The target is a C-type lectin domain-containing protein from Cyprinidae, the carp family, and the sequence used here may be a single domain of it. C-type lectin domains are best known for binding sugars, often with the help of calcium. Everything below was computed, not measured: a structure prediction model, rather than an assay, supplied the poses and decided how each mutation fared. Whether any of these designs really binds is unknown.

Target sequence: FPEFLSVKVFLEVFKLISGSLFGKPCYELVLIRESKTWTEALRYCRDRDMDLVSVDSEQMQRRAMNVTSSASSDHVWLGLHHSCTVGLWFWVNGQTTCYDQWASDYDIDLDKCDETVRSGAIRTRDQLWISRPETDRNNFICNKPP

The binder is a 63-residue minibinder made of three helices.

Starting design: MKIDKIDFFEVIRIIDRIMKEKGKFSKEELKELLKEILSLYDLDDEDIEELADEFVEYIIEKQ

Structure prediction before any mutation:
Amino acid sequence: FPEFLSVKVFLEVFKLISGSLFGKPCYELVLIRESKTWTEALRYCRDRDMDLVSVDSEQMQRRAMNVTSSASSDHVWLGLHHSCTVGLWFWVNGQTTCYDQWASDYDIDLDKCDETVRSGAIRTRDQLWISRPETDRNNFICNKPP
Amino acid sequence: MKIDKIDFFEVIRIIDRIMKEKGKFSKEELKELLKEILSLYDLDDEDIEELADEFVEYIIEKQ
Repeated sequence: FPEFLSVKVFLEVFKLISGSLFGKPCYELVLIRESKTWTEALRYCRDRDMDLVSVDSEQMQRRAMNVTSSASSDHVWLGLHHSCTVGLWFWVNGQTTCYDQWASDYDIDLDKCDETVRSGAIRTRDQLWISRPETDRNNFICNKPP
Repeated sequence: MKIDKIDFFEVIRIIDRIMKEKGKFSKEELKELLKEILSLYDLDDEDIEELADEFVEYIIEKQ
């Protein structure tokens, strides 16, 4: 492991490079119309050099909404996962959680971790985010790097 | 251990993000959080335990 490299410095430089130097990366979003548990969906994407989508901006939300139009499940998995260790949501790729689109009827009490671990999904009827047990089987969006 | 199965910077980015919201963790709390994050990769339990210990040492050294 690179012990000599500051994580904070690396992340700051990485943000600048990703946003500026090589043109704006155009990640392709791929809807997978197979219904899988959240963990199976994550594995599916990562086995193909993709990742479950992170929706960290309004632009990414609009793009995710566009691909969910062809979904066959009532919810579509995102790369959004609840940590029962710390009681927080995080994107599996480490992107910030400042942007959100949680449905107004999202019940935070469901994230008490007294049952199955929960993951985030787009609800197809209104395209807002809702938590679902990670054992539910849903379509999902992989994010393919350029 | 199959280090090529994980993304070191992805794990650290998640930890750094969480620590900014929750503040400092004890060594034990940090290890449990790391094991939870590492379980998202295709690793067996022995590898998760070993890697969590290595990440804890790296992160505590940086504090």

The site on the target is mixed. Its greasy part is formed by L88 and F90 on strands, V86 and V92 on loops, and W38 and L42 on a helix. Around it lie polar loop residues, N93 through T96, and a charged patch with R43, R46 and D51.

In the starting model, helix 1 of the binder did much of the work. I14 sat against F90 and V92, I18 against V86, and E10 formed a salt bridge with R46. Helix 2 added L33 against T85 and V86, L40 against W38, L42 and F90, and E36, which hydrogen-bonded to S83, T85 and the backbone of C84. Mutations were tried in rounds, each on the best design so far, the current lead.

The first round tried I14S, in the middle of helix 1. Scoring of I14S against the target placed it below the current lead in predicted binding. I14 had been lying on F90 and V92. The serine could not be placed with confidence, so its contacts can't be read, but a small polar side chain probably offers these two residues much less than isoleucine does. The starting design stayed in the lead.

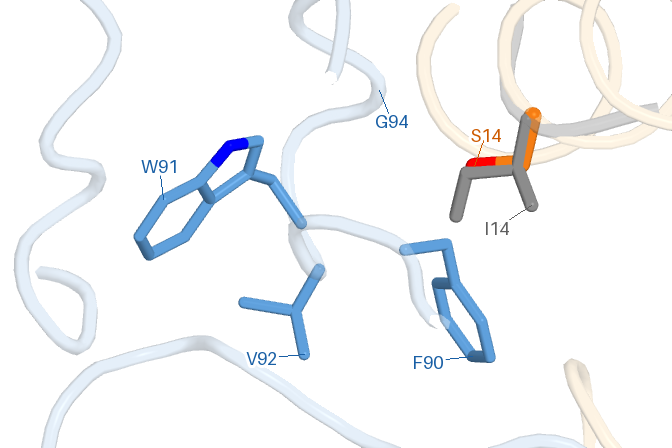
I14S on the binder, with target residues F90, W91, V92 and G94; the old side chain is gray, the new one orange and the target blue. Here and below, any dashes link polar atoms that lie close in one sampled model; the text goes by what most predictions agree on, which may be fewer bonds.

The next round tried I18M, one turn further along helix 1. The computed affinity flag for I18M read up. I18 had touched only V86, while M18 reached V86, L88 and F90. Methionine is long, flexible and greasy, which likely suits a hydrophobic patch spread over several residues. The pose also shifted, so the side chain may not deserve all the credit. I18M was carried forward.

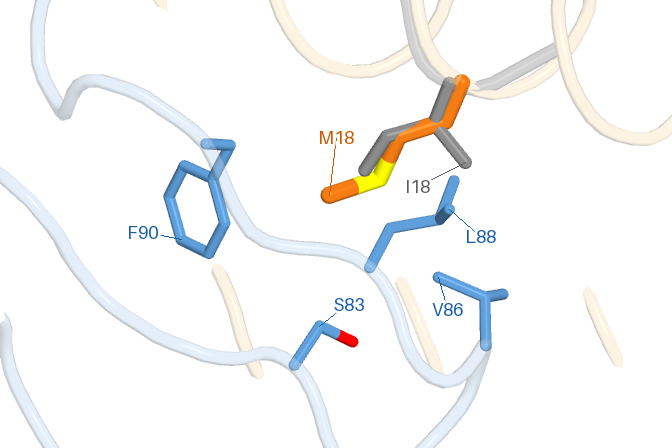
I18M on the binder, with target residues S83, V86, L88 and F90.

F8R came next, near the start of helix 1. When F8R was introduced, the predicted complex with the target was tighter. The contacts don't say why: neither F8 nor R8 held a steady contact with the target, and the one change elsewhere was a loss, as the binder's R17 let go of T96. F8R joined I18M in the current lead.

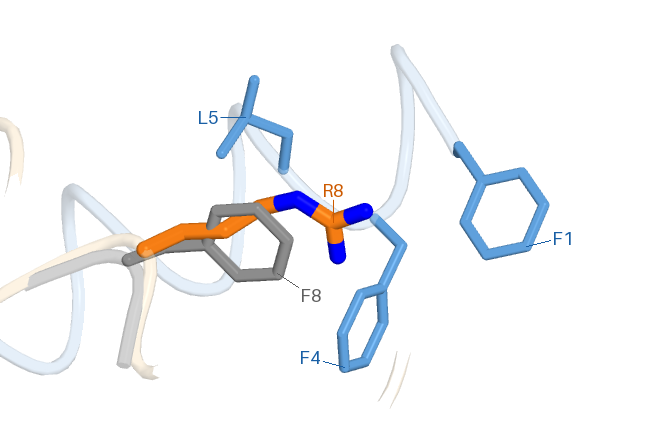
F8R on the binder, with target residues F1, F4 and L5.

One round combined three mutations: I14V on helix 1, E32V on helix 2 and Y41I in the loop after helix 2. Scoring of the trio against the target placed it far below the current lead in predicted binding. V14 kept F90 but lost V92, which fits valine being the smaller side chain. V32 still rested on T85, as E32 had, and I41 only grazed R46, as Y41 had. The lost V92 contact may have mattered, but the three can't be separated. None was kept.

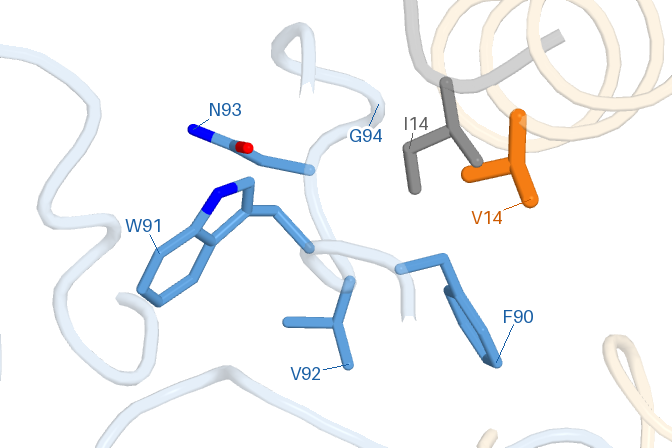
I14V on the binder, with target residues F90, W91, V92, N93 and G94.

K62N swapped a charged residue for a neutral one near the end of helix 3. The affinity flag for K62N was flat, with predicted binding about level with the current lead. Neither side chain had a steady partner on the target, so a small effect is unsurprising. R17 regained T96, with no visible benefit. The lead did not change.

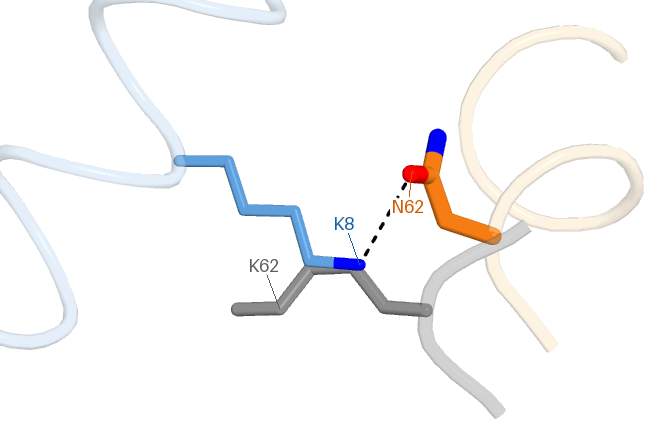
K62N on the binder, with target residue K8.

F9Y added a hydroxyl to an aromatic ring on helix 1. With F9Y introduced, the predicted complex was about as tight as before. In the current lead F9 held no steady contact with the target, and Y9 held none either. The two side chains are close in size and both aromatic, so little was likely to change. F9 stayed.

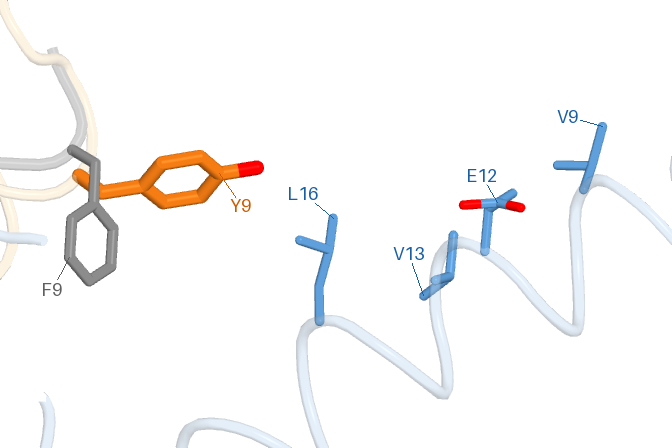
F9Y on the binder, with target residues V9, E12, V13 and L16.

D4E lengthened an acidic side chain in the loop before helix 1. Scoring of D4E against the target placed it about level with the current lead in predicted binding. Position 4 had no steady contact before or after. Elsewhere, the binder's R8 and F55 both came to rest on the target's F1, yet those extra contacts brought no predicted gain. D4 stayed.

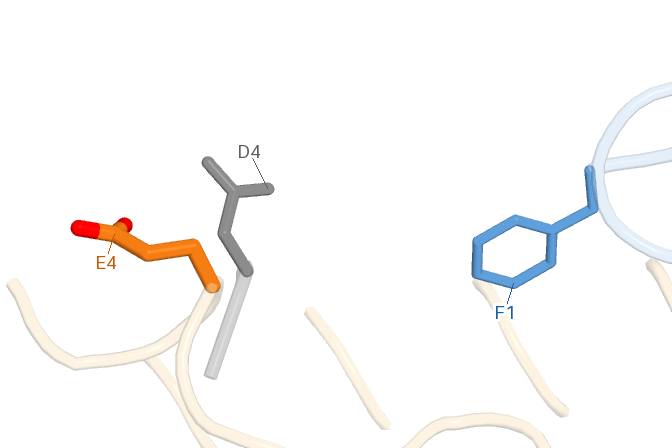
D4E on the binder, with target residue F1.

Y41Q replaced the aromatic residue in the loop after helix 2. The computed affinity flag for Y41Q read down. Y41 had only brushed R46, and Q41 brushed both R43 and R46, so the local contacts don't explain the drop. I14 gained G94 and R17 gained T96, but E36 lost its hydrogen bond to the backbone of C84. That loss is one possible reason. Y41 stayed.

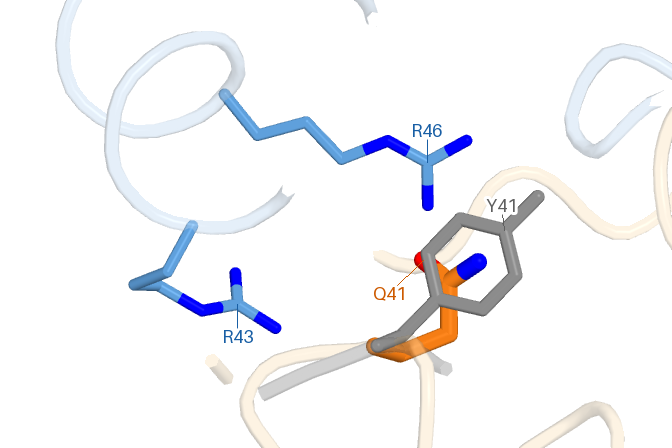
Y41Q on the binder, with target residues R43 and R46.

Another round combined F9A on helix 1, L33F on helix 2 and Y58D on helix 3. When the three were introduced together, the predicted complex with the target was weaker. F33 kept T85 and V86 and added S83, while positions 9 and 58 had no steady contact before or after. But the pose shifted, M18 lost F90, and E36 lost the C84 backbone. Those losses may outweigh what the larger phenylalanine gained, though no single mutation can be blamed. The lead was unchanged.

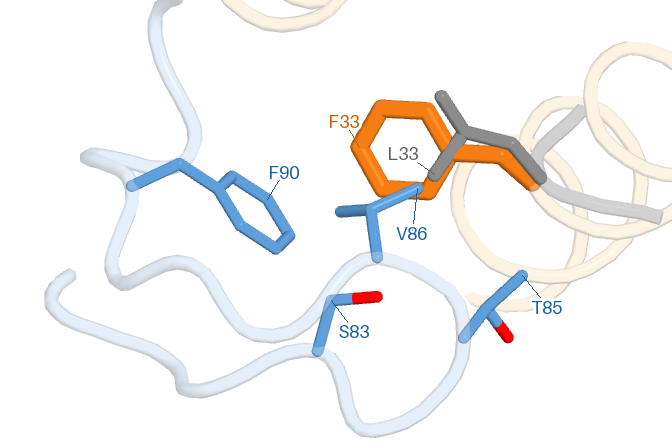
L33F on the binder, with target residues S83, T85, V86 and F90.

M18Q returned to the position changed earlier by I18M. Scoring of M18Q against the target placed it far below the current lead in predicted binding. Q18 still touched V86 and L88 but lost F90. Glutamine is close to methionine in length but polar, so the likely problem is burying an amide against greasy residues. M18 stayed.

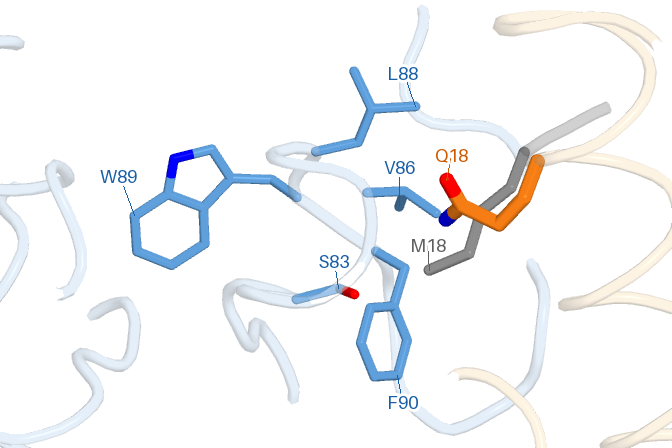
M18Q on the binder, with target residues S83, V86, L88, W89 and F90.

R17N shortened a side chain on helix 1, next to M18, and removed its charge. The computed affinity flag for R17N read up. R17 had only skimmed G94, Q95 and T96. N17 hydrogen-bonded to the backbone of G94 and rested on T96. A compact polar side chain seems to suit this polar loop better than a long charged one that found no firm partner. R17N was carried forward, alongside I18M and F8R.

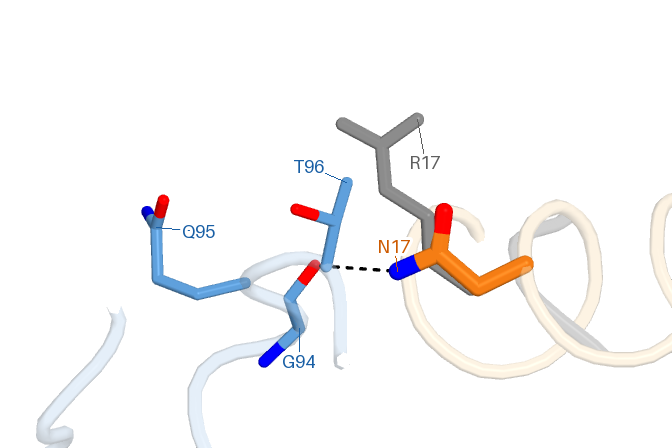
R17N on the binder, with target residues G94, Q95 and T96.

E32R reversed a charge on helix 2. With E32R in place, the predicted complex was about as tight as before. Both side chains made only slight contact with T85, which is uncharged, so neither sign of charge had an obvious advantage. E32 stayed.

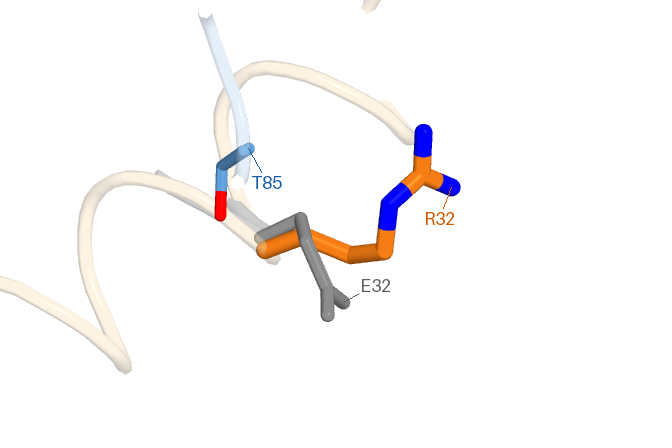
E32R on the binder, with target residue T85.

Three more mutations were tried together: I14T on helix 1, with E36S and L40P on helix 2. Scoring of this set against the target placed it far below the current lead in predicted binding. Before, I14 had covered F90 and V92, E36 had hydrogen-bonded to S83, T85 and the backbone of C84, and L40 had sat among W38, L42 and F90. None of the replacements could be placed with confidence. Proline tends to disrupt helices, which may have contributed, but the round can't divide the blame. All three were dropped.

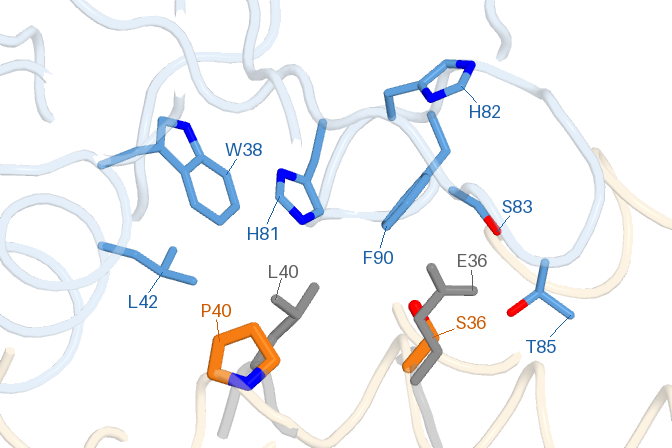
L40P and E36S on the binder, with target residues W38, L42, H81, H82, S83, T85 and F90.

The next combination was F9Y on helix 1, E29L on helix 2 and K62N on helix 3. The computed affinity flag for the trio read up. Y9 and N62 still had no steady contact, and each had been about neutral alone on an earlier lead. L29, by contrast, met V86, where E29 had touched nothing. Trading a charge for a greasy side chain beside a valine is the likeliest source of the gain, although E29L was never tested alone. All three were carried forward.

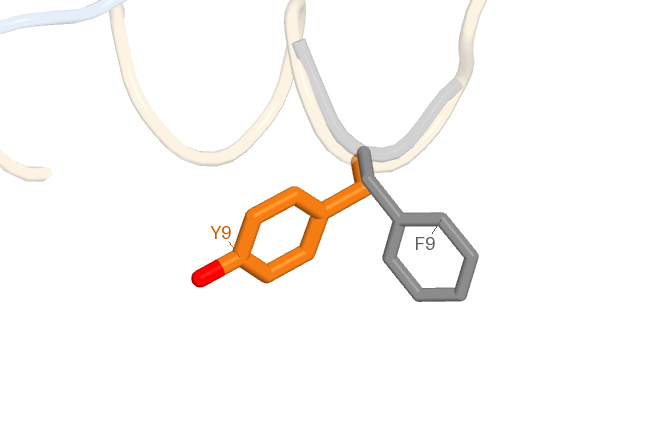
F9Y on the binder, with no target residue close enough to be drawn.

S26G changed the loop between helices 1 and 2. When S26G was introduced, the predicted complex with the target was much weaker. Neither S26 nor G26 touched the target, but the pose shifted. Glycine is the most flexible residue, so it may have loosened the link between two helices that both face the target. S26 stayed.

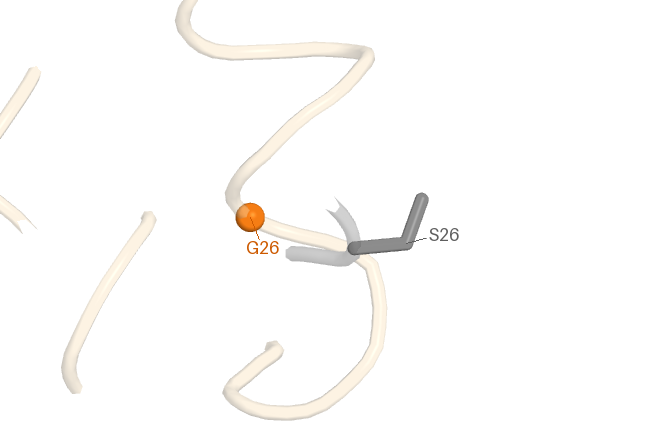
S26G on the binder, with no target residue close enough to be drawn.

I12L moved a methyl group on helix 1. Scoring of I12L against the target placed it about level with the current lead in predicted binding. I12 had no steady contact, while L12 lightly touched F1, V7 and L11. Nearby, Y9 reached F10 and D16 reached L11, but K20 came close to K15, a like charge. The new contacts brought no predicted advantage, and I12 stayed.

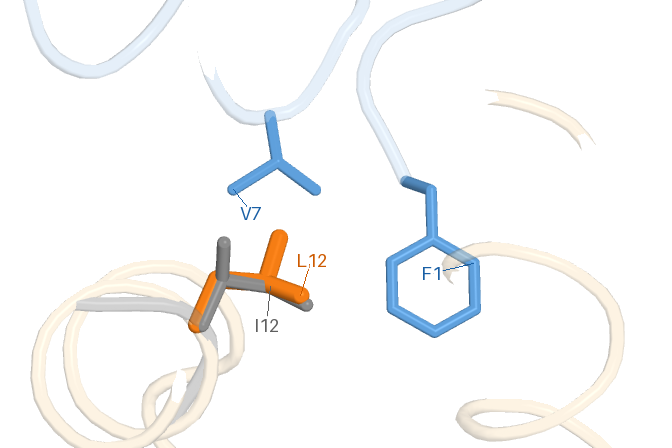
I12L on the binder, with target residues F1 and V7.

That was the last round. The overall best design carries F8R, F9Y, R17N, I18M, E29L and K62N, and its predicted binding is far better than the starting design's.

Final design: MKIDKIDRYEVIRIIDNMMKEKGKFSKELLKELLKEILSLYDLDDEDIEELADEFVEYIIENQ

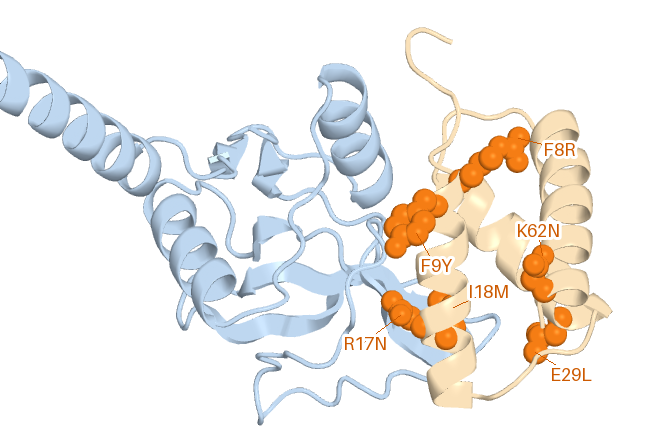
The whole final complex, with the target in pale blue, the binder in pale orange and the side chains that differ from the start as orange spheres.

What does this target want from a binder? The predictions favor a greasy core on helix 1. Position 14 should cover F90 and V92, and isoleucine was never bettered there: serine alone was worse, and valine and threonine appeared only in combinations that did far worse. Position 18 should span V86, L88 and F90, where methionine was favored over both isoleucine and glutamine. On helix 2, L33 and L40 extend that greasy surface, and leucine at 29 probably helps by meeting V86.

Polar side chains belong at the rim. A short asparagine at 17 suits the G94 loop, E10 pairs with R46, and E36 hydrogen-bonds around S83, C84 and T85. E10 was never varied, and E36 was changed only within a combination, so their value is inferred from their contacts.

The things to avoid are polar side chains facing F90, and glycine at position 26, which touches nothing yet seems to matter for the pose. Proline at 40 is a doubtful choice too, though it was never tested alone. Extra contacts with the target's first residues, around F1, brought no clear predicted gain. Here, filling the greasy patch well counted for more than touching more of the surface.